# Mutating a minibinder against Paenibacillus FliT

The target was the flagellar protein FliT from Paenibacillus: MDNPIVTLKCATDKIMKGLNELSYEELEQFIEDREKLINMLPDFFETHSITLEDKNDLEYILNYDIALQDRMNHLKAEAAIWLAQRSVAKSQRNAYDSKYSSDSVLMDKRE

The starting binder was: MDEEAAELILQLFIRFLRSLSEIRGDPRAAEIAEILEAMDDPAEAIEVFATFSYFRHHGYRGSPDFRRFIRLLRRIRRRRR

The predicted pose of the binder on its target:
């Protein structure tokens, strides 16, 4: 792989073509695949000059990341609603338990 | 160093960490993203991301070295605030 930024751009193009049809599992796999490329960037940046085209590609990737994040948030929200509807009896108990401890209630976002 | 490129790369790291936190429920990723946003030195911030990525890939949960790394980052965050 010669340039991980170019590969990231290509991966971004591919995922955006089907974004609204992606499942949660497919988005998880995409995040995992991107992680490998993103992890190459510190070494790539240290050992290579970043061209103007590379910067343009990074901006491209960043601009579409907002849409990716929105899709992930949508899918998480759907799952959370579904689980909450099935867990009404449990959430009465959980709501009682979640009333204490100053901060831990914020980590499991039902609010 | 190329500060414009470093800033773009750091923005990508931050967005990746936030998406990772949302997808995997990993509160450490969100904490690291917040620390990267607060750091003034791009080279140091890139190194923080690389170190977090190393621990994440090699099993950071429960590691004494990871706990030491997190304590170091919390000192940096307090110092800059």
């Amino acid at each position: 792989m010669d340039n991980p930024i170019v590969t990231l751009k290509c991966a971004t193009d591919k995922i955006m073509k089907g974004l609204n049809e992606l499942s949660y599992e497919e988005l998880e796999q995409f995040i995992e695949d991107r992680e490998k490329l993103i992890n190459m960037l510190p070494d790539f940046f240290e050992t290579h000059s970043i061209t103007l085209e590379d910067k343009n590609d990074l901006e491209y990737i960043l601009n579409y990341d907002i849409a990716l994040q929105d899709r992930m948030n949508h899918l998480k929200a759907e799952a959370a609603i579904w689980l909450a509807q099935r867990s009404v009896a449990k959430s009465q108990r959980n709501a009682y338990d979640s009333k204490y401890s100053s901060d831990s209630v914020l980590m499991d976002k039902r609010e | 160093m190329d500060e414009e490129a470093a800033e773009l790369i750091l923005q990508l790291f931050i967005r990746f960490l936030r998406s990772l936190s949302e997808i995997r429920g990993d509160p450490r990723a969100a904490e690291i993203a917040e620390i990267l946003e607060a750091m003034d030195d791009p080279a140091e911030a890139i190194e923080v991301f690389a170190t977090f990525s190393y621990f994440r890939h090699h099993g950071y949960r429960g590691s004494p070295d990871f706990r030491r790394f997190i304590r170091l980052l919390r000192r940096i965050r307090r110092r800059r605030r």

All structures and effects described here came from computational predictions of the interface, not from measurement.

## Along the binder's first helix

Round 1 introduced A5Y/E22Y at opposite ends of helix 1. A5 sat against target F45 and I50, while E22 grazed target Y24, Q69 and K76. Modeling suggested that the binder lost affinity, and the pair was dropped. Y5 reached target K55 and Y22 made a backbone hydrogen bond with K76, but binder D2 lost its salt bridge to K55. Crowding near the N-terminus may have been responsible.

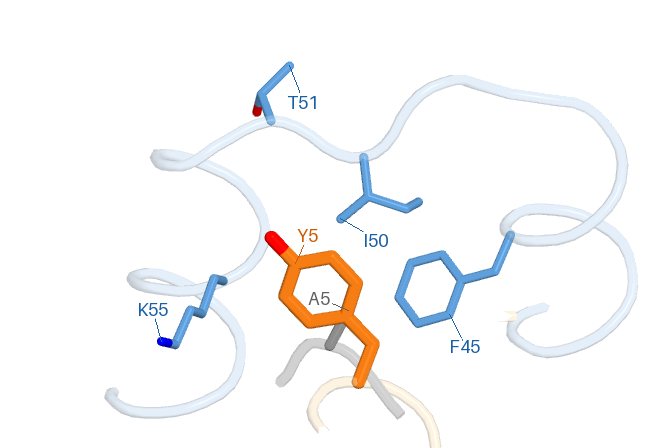
A5Y beside target F45, I50 and K55, with the old side chain gray, the new one orange and target residues blue. These views use one predicted model apiece and draw its polar contacts as dashes; the discussion ignores those that don't recur across predictions.

Round 2 tried L8A/R15H. Binder L8 lay across target K55, L58 and E59, and R15 against target D65. The modeled complex was destabilized, so the starting design stayed. H15 hydrogen-bonded to target D65 and Q69, but A8 reached only L58. The new bonds perhaps could not repay the lost leucine packing.

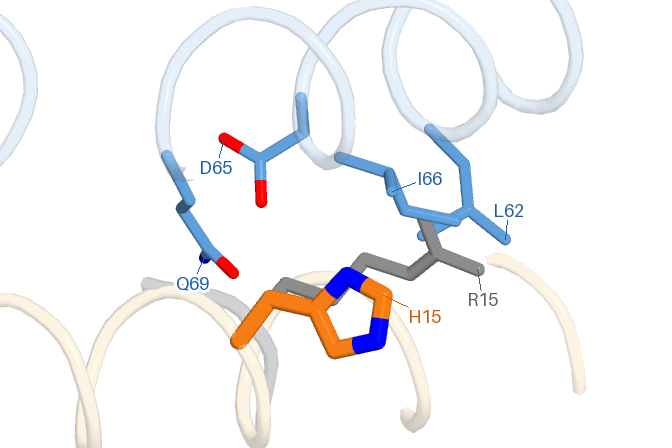
R15H with target L62, D65 and Q69.

Round 3 returned to the loosely engaged E22 with E22L. The predicted consequence was preserved binding, and the mutation was not kept. Leucine settled against target M72, N73 and K76, so extra packing at this edge seemed to count for little.

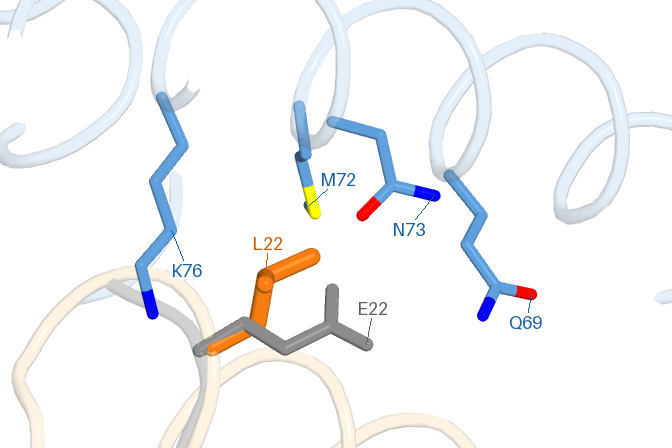
E22L with target M72, N73 and K76.

Round 4 made F16Q in the middle of helix 1, where the ring rested on target I31, E35 and I38. The variant was expected to bind more strongly than the starting design and became the best design so far. Glutamine still touched E35 and I38, and hydrogen-bonded to target R34 and the I31 backbone. Binder R15 also gained a salt bridge to target D65. The amide probably satisfied polar groups that a phenyl ring could only cover.

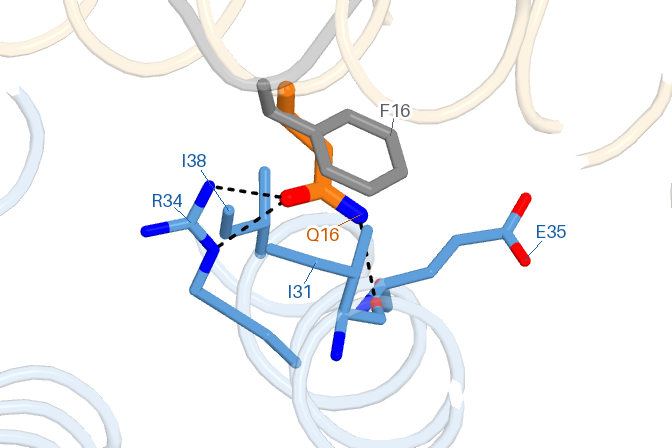
F16Q with target I31, R34, E35 and I38.

## Helix 3 and the center of the interface

Round 5 tested R56V in helix 3, where the arginine formed a salt bridge with target E35. Per the model, recognition probably remained intact, and the mutation was not adopted. Valine hardly reached E35, suggesting that the bridge was dispensable, as exposed ion pairs often are.

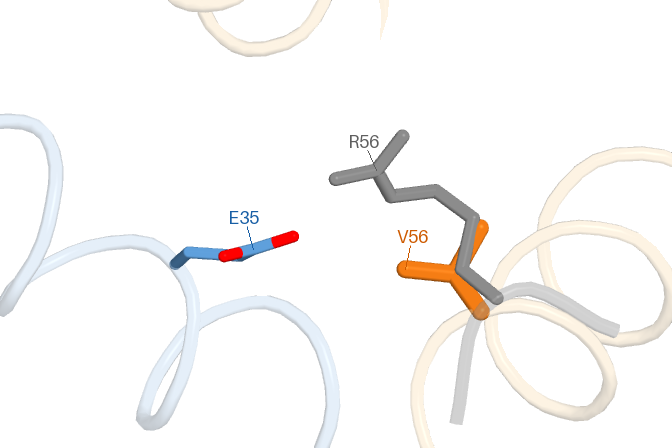
R56V with target E35.

Round 6 combined Q16Y/S53L, replacing the hydrogen-bonding glutamine and a helix 3 serine bonded to target N39. Modeling suggested a large loss of affinity, and both were discarded. Y16 bonded to target E35 in place of R34 and I31, L53 merely leaned on N39, and binder S19 lost its bond to target Q69. Giving up several hydrogen bonds together was the likely cost.

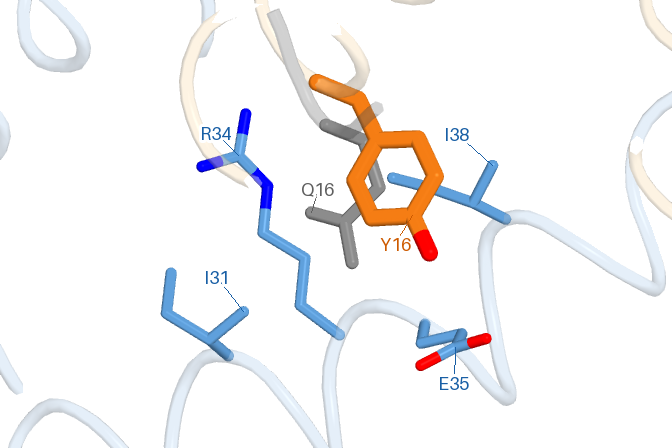
Q16Y with target I31, R34, E35 and I38.

Round 7 brought R15Y/L20M to helix 1, where R15 paired with target D65 and L20 touched target E35. When this pair was modeled, the complex was destabilized, and neither was kept. Y15 lay against target L62 and D65 without a salt bridge, while M20 stayed on E35. Binder I9 also lost target L58. The contacts did not single out either mutation.

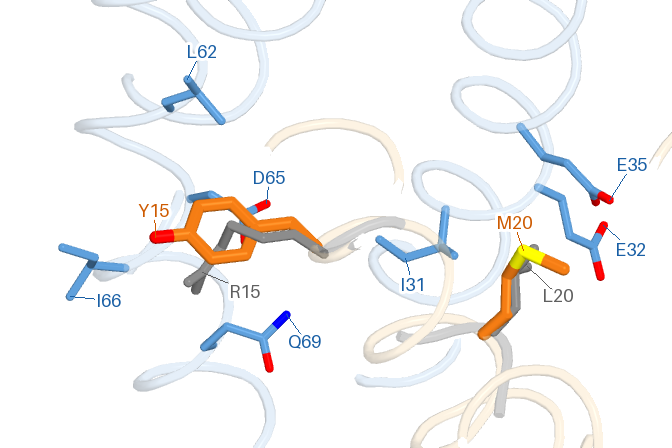
R15Y/L20M with target E35, L62 and D65.

Round 8 made L12Y, at a helix 1 leucine lodged between target I38 and L62. The predicted consequence was greatly weakened binding, so leucine stayed. Tyrosine additionally reached the target's L8, R34 and I61, but binder F13, L20 and A50 each lost a contact. A bulky, polar-tipped ring in this largely hydrophobic site probably pushed its neighbors out of place.

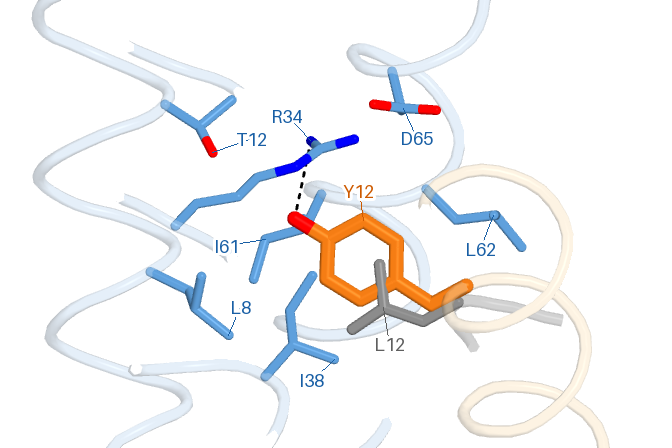
L12Y with target L8, R34, I38, I61 and L62.

Round 9 tried I9M/R15Y. In helix 1, I9 touched target F45 and L58, and R15 still paired with target D65. The variant was expected to bind on par with the best design so far and was set aside. M9 lay against target L41, P42 and F45, and Y15 against L62 and D65. Either the salt bridge mattered little or other changes offset its loss.

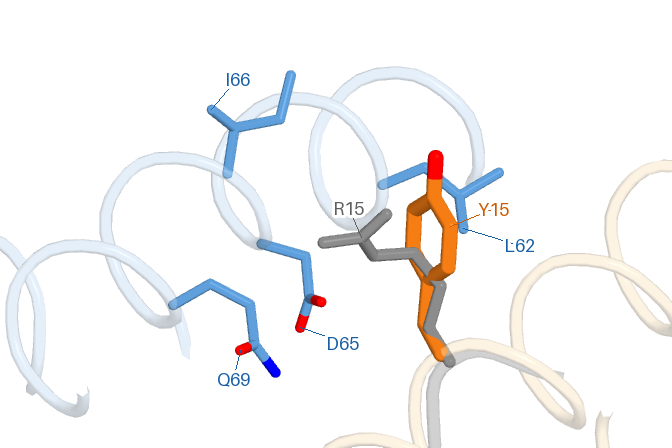
R15Y with target L62, D65 and Q69.

## The ends and flank of the interface

Round 10 placed D2Y in the N-terminal loop, where aspartate paired with target K55. Per the model, this probably impaired recognition, and it was rejected. Tyrosine found no lasting partner, and binder M1 and A5 lost target F45 and K55, respectively. The charge pair may have helped position this end.

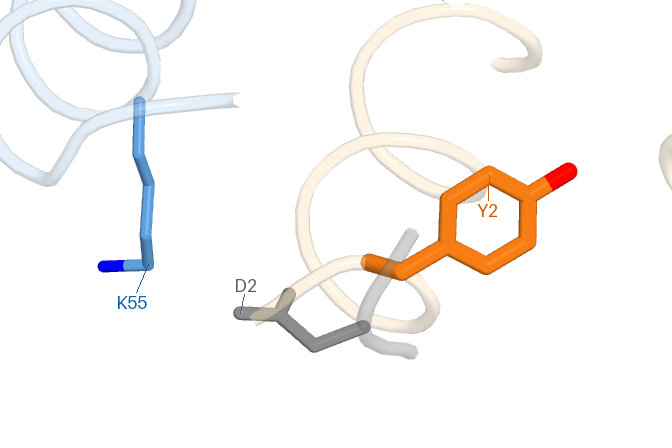
D2Y with target K55.

Round 11 tested L8F, enlarging the helix 1 leucine that then spanned target K55, L58, E59 and L62. Modeling suggested that the binder retained its affinity, and leucine stayed. The ring kept those partners and added target I50 as the binder shifted. Binder D2 exchanged its salt bridge for a hydrogen bond to the I50 backbone, so gains and losses plausibly canceled.

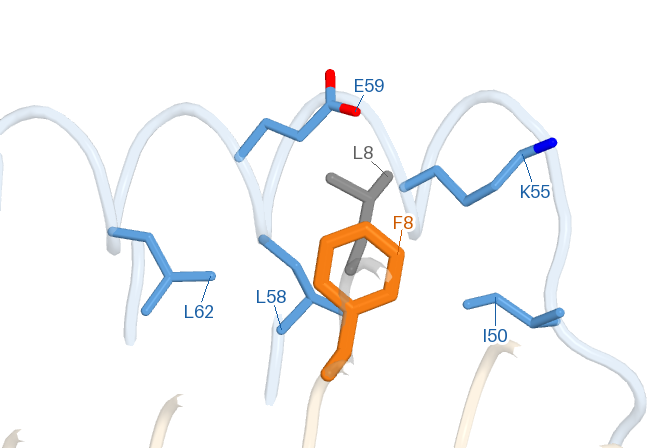
L8F with target I50, K55, L58, E59 and L62.

Round 12 made I23K near the end of helix 1, where isoleucine touched target E28 and I31. The modeled complex was essentially unaffected, and the mutation was left behind. Lysine formed a salt bridge with target E32 and a hydrogen bond to the E28 backbone, perhaps just repaying its desolvation and the lost I31 contact.

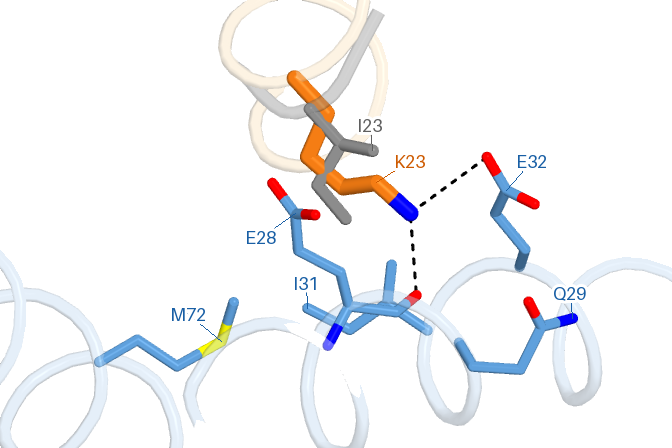
I23K with target E28, I31 and E32.

Round 13 combined D2W/F49N, replacing the partner of target K55 and a helix 3 ring that covered target I38 and P42. The computed consequence was weakened binding, and the pair was dropped. W2 rested on target F45 and N49 bonded to target N39. These were apparently poor substitutes for a salt bridge and hydrophobic cover, though the two effects could not be separated.

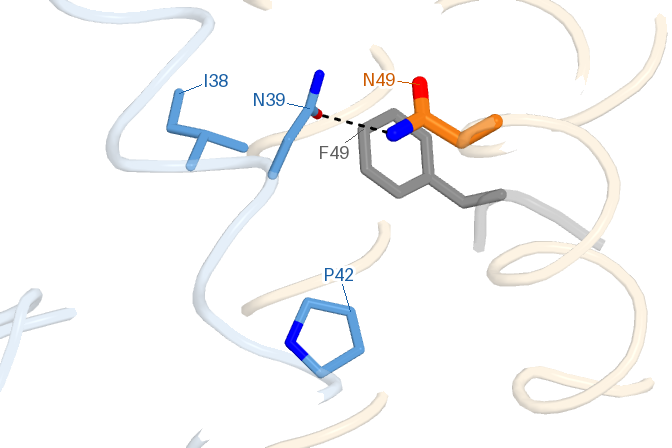
F49N with target I38, N39 and P42.

Round 14 tried E22F/S53A. E22 by then formed a salt bridge with target K76, and S53 bonded to target N39. Predicted binding was comparable to that of the best design so far, which stayed unchanged. F22 contacted target Y24, M72, N73 and K76, while A53 still touched N39. Packing may have replaced the polar interactions, or they contributed little.

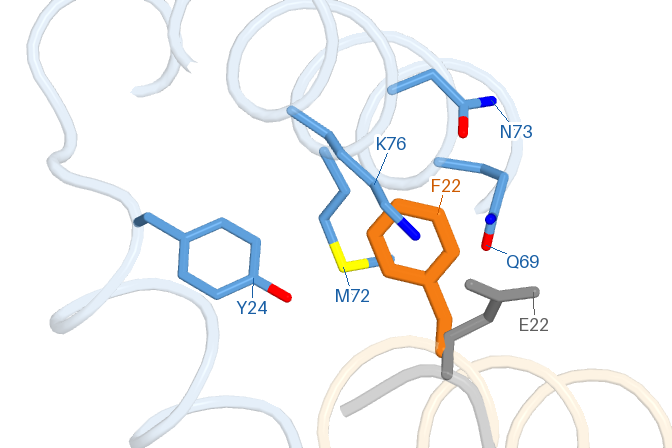
E22F with target Y24, M72, N73 and K76.

## Helix 1 and its neighbors

Round 15 introduced Q16F/R28D. Q16 bonded to target I31 and R34, while R28, in helix 2, had no persistent target contact. Per the model, the pair probably impaired recognition and was discarded. F16 resumed its original packing without the hydrogen bonds, and binder R15 lost its salt bridge. This mirrored round 4 and pointed to position 16, although R28D was never tested alone.

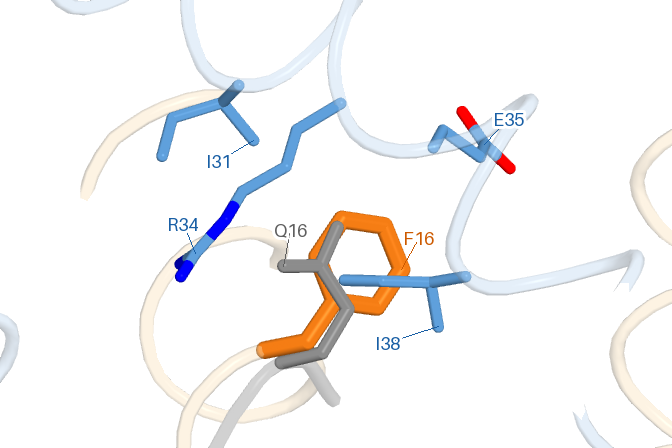
Q16F with target I31, R34, E35 and I38.

Round 16 made F13I/L20I in helix 1. F13 lay against target I38, L41 and P42, and L20 against target E35. Modeling suggested that the binder gained affinity, making this the best design so far. I13 only brushed I38, I20 moved onto target I31, and binder I9 and F49 picked up target L41 and N39, respectively. A smaller residue at 13 may have let its neighbors settle, and I20 had found a hydrophobic partner, but neither mutation could be credited alone.

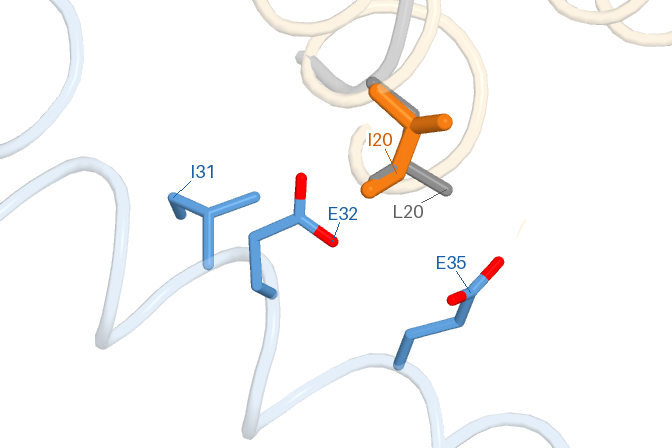
L20I with target I31, E32 and E35.

Round 17 tested A6F early in helix 1, where alanine sat against target F45. When it was modeled, the complex was destabilized, so alanine stayed. The ring made no stable target contact, and binder L12 and I20 lost target I61 and I31, respectively. It probably could not fit where the methyl group had.

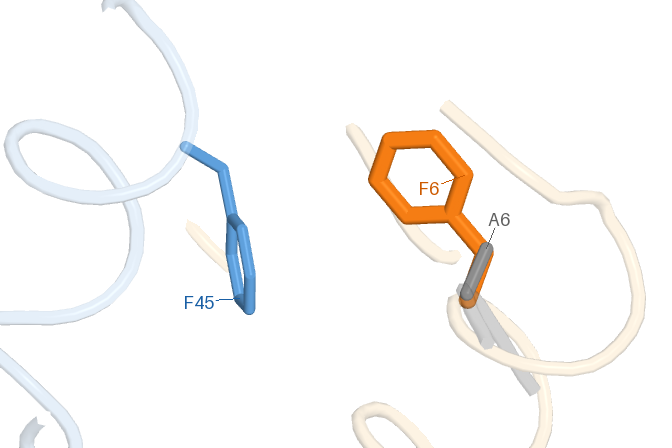
A6F with target F45.

Round 18 made E22A, removing the glutamate paired with target K76. The predicted consequence was preserved binding, and the mutation was not carried forward. Alanine had no lasting partner, again suggesting that this position contributed little.

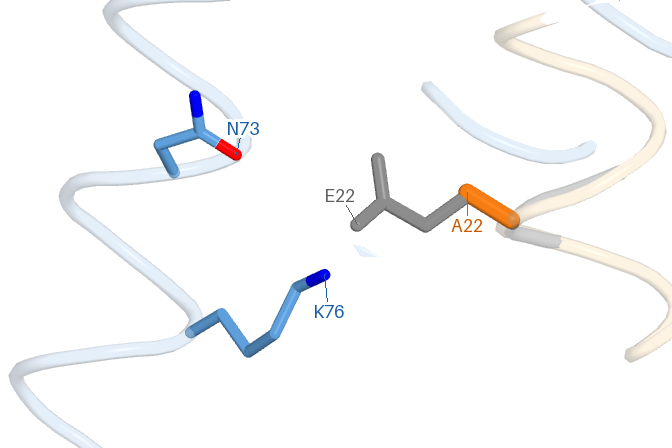
E22A with target N73 and K76.

## The whole interface

The best design overall carried F13I/F16Q/L20I. Its interface was predicted with confidence, and it was expected to bind better than the starting design.

Its sequence was: MDEEAAELILQLIIRQLRSISEIRGDPRAAEIAEILEAMDDPAEAIEVFATFSYFRHHGYRGSPDFRRFIRLLRRIRRRRR

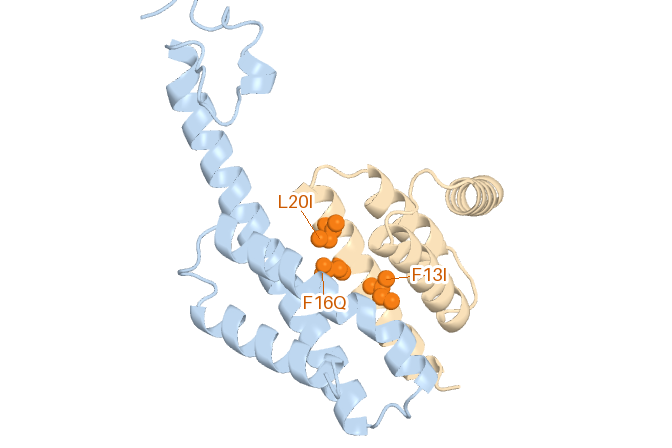
The final complex, with the target pale blue, the binder pale orange and the side chains changed by F13I/F16Q/L20I as orange spheres.

The predictions favored a binder whose first helix laid moderately sized hydrophobic side chains, L8, I9 and L12, against target I38, L41, F45, L58 and L62, with I46 and F49 of helix 3 alongside at target P42. At binder position 16 they preferred glutamine, able to bond to target R34 and the I31 backbone, over an aromatic ring. They also favored isoleucines at 13 and 20 as a pair, and aspartate at 2 facing target K55.

Binder positions 22, 23 and 56 tolerated the single mutations tried without predicted benefit. The changes to avoid were aromatic rings at 2, 6, 16, possibly 5, and above all tyrosine at 12, which touched more of the target yet was predicted to bind far more weakly.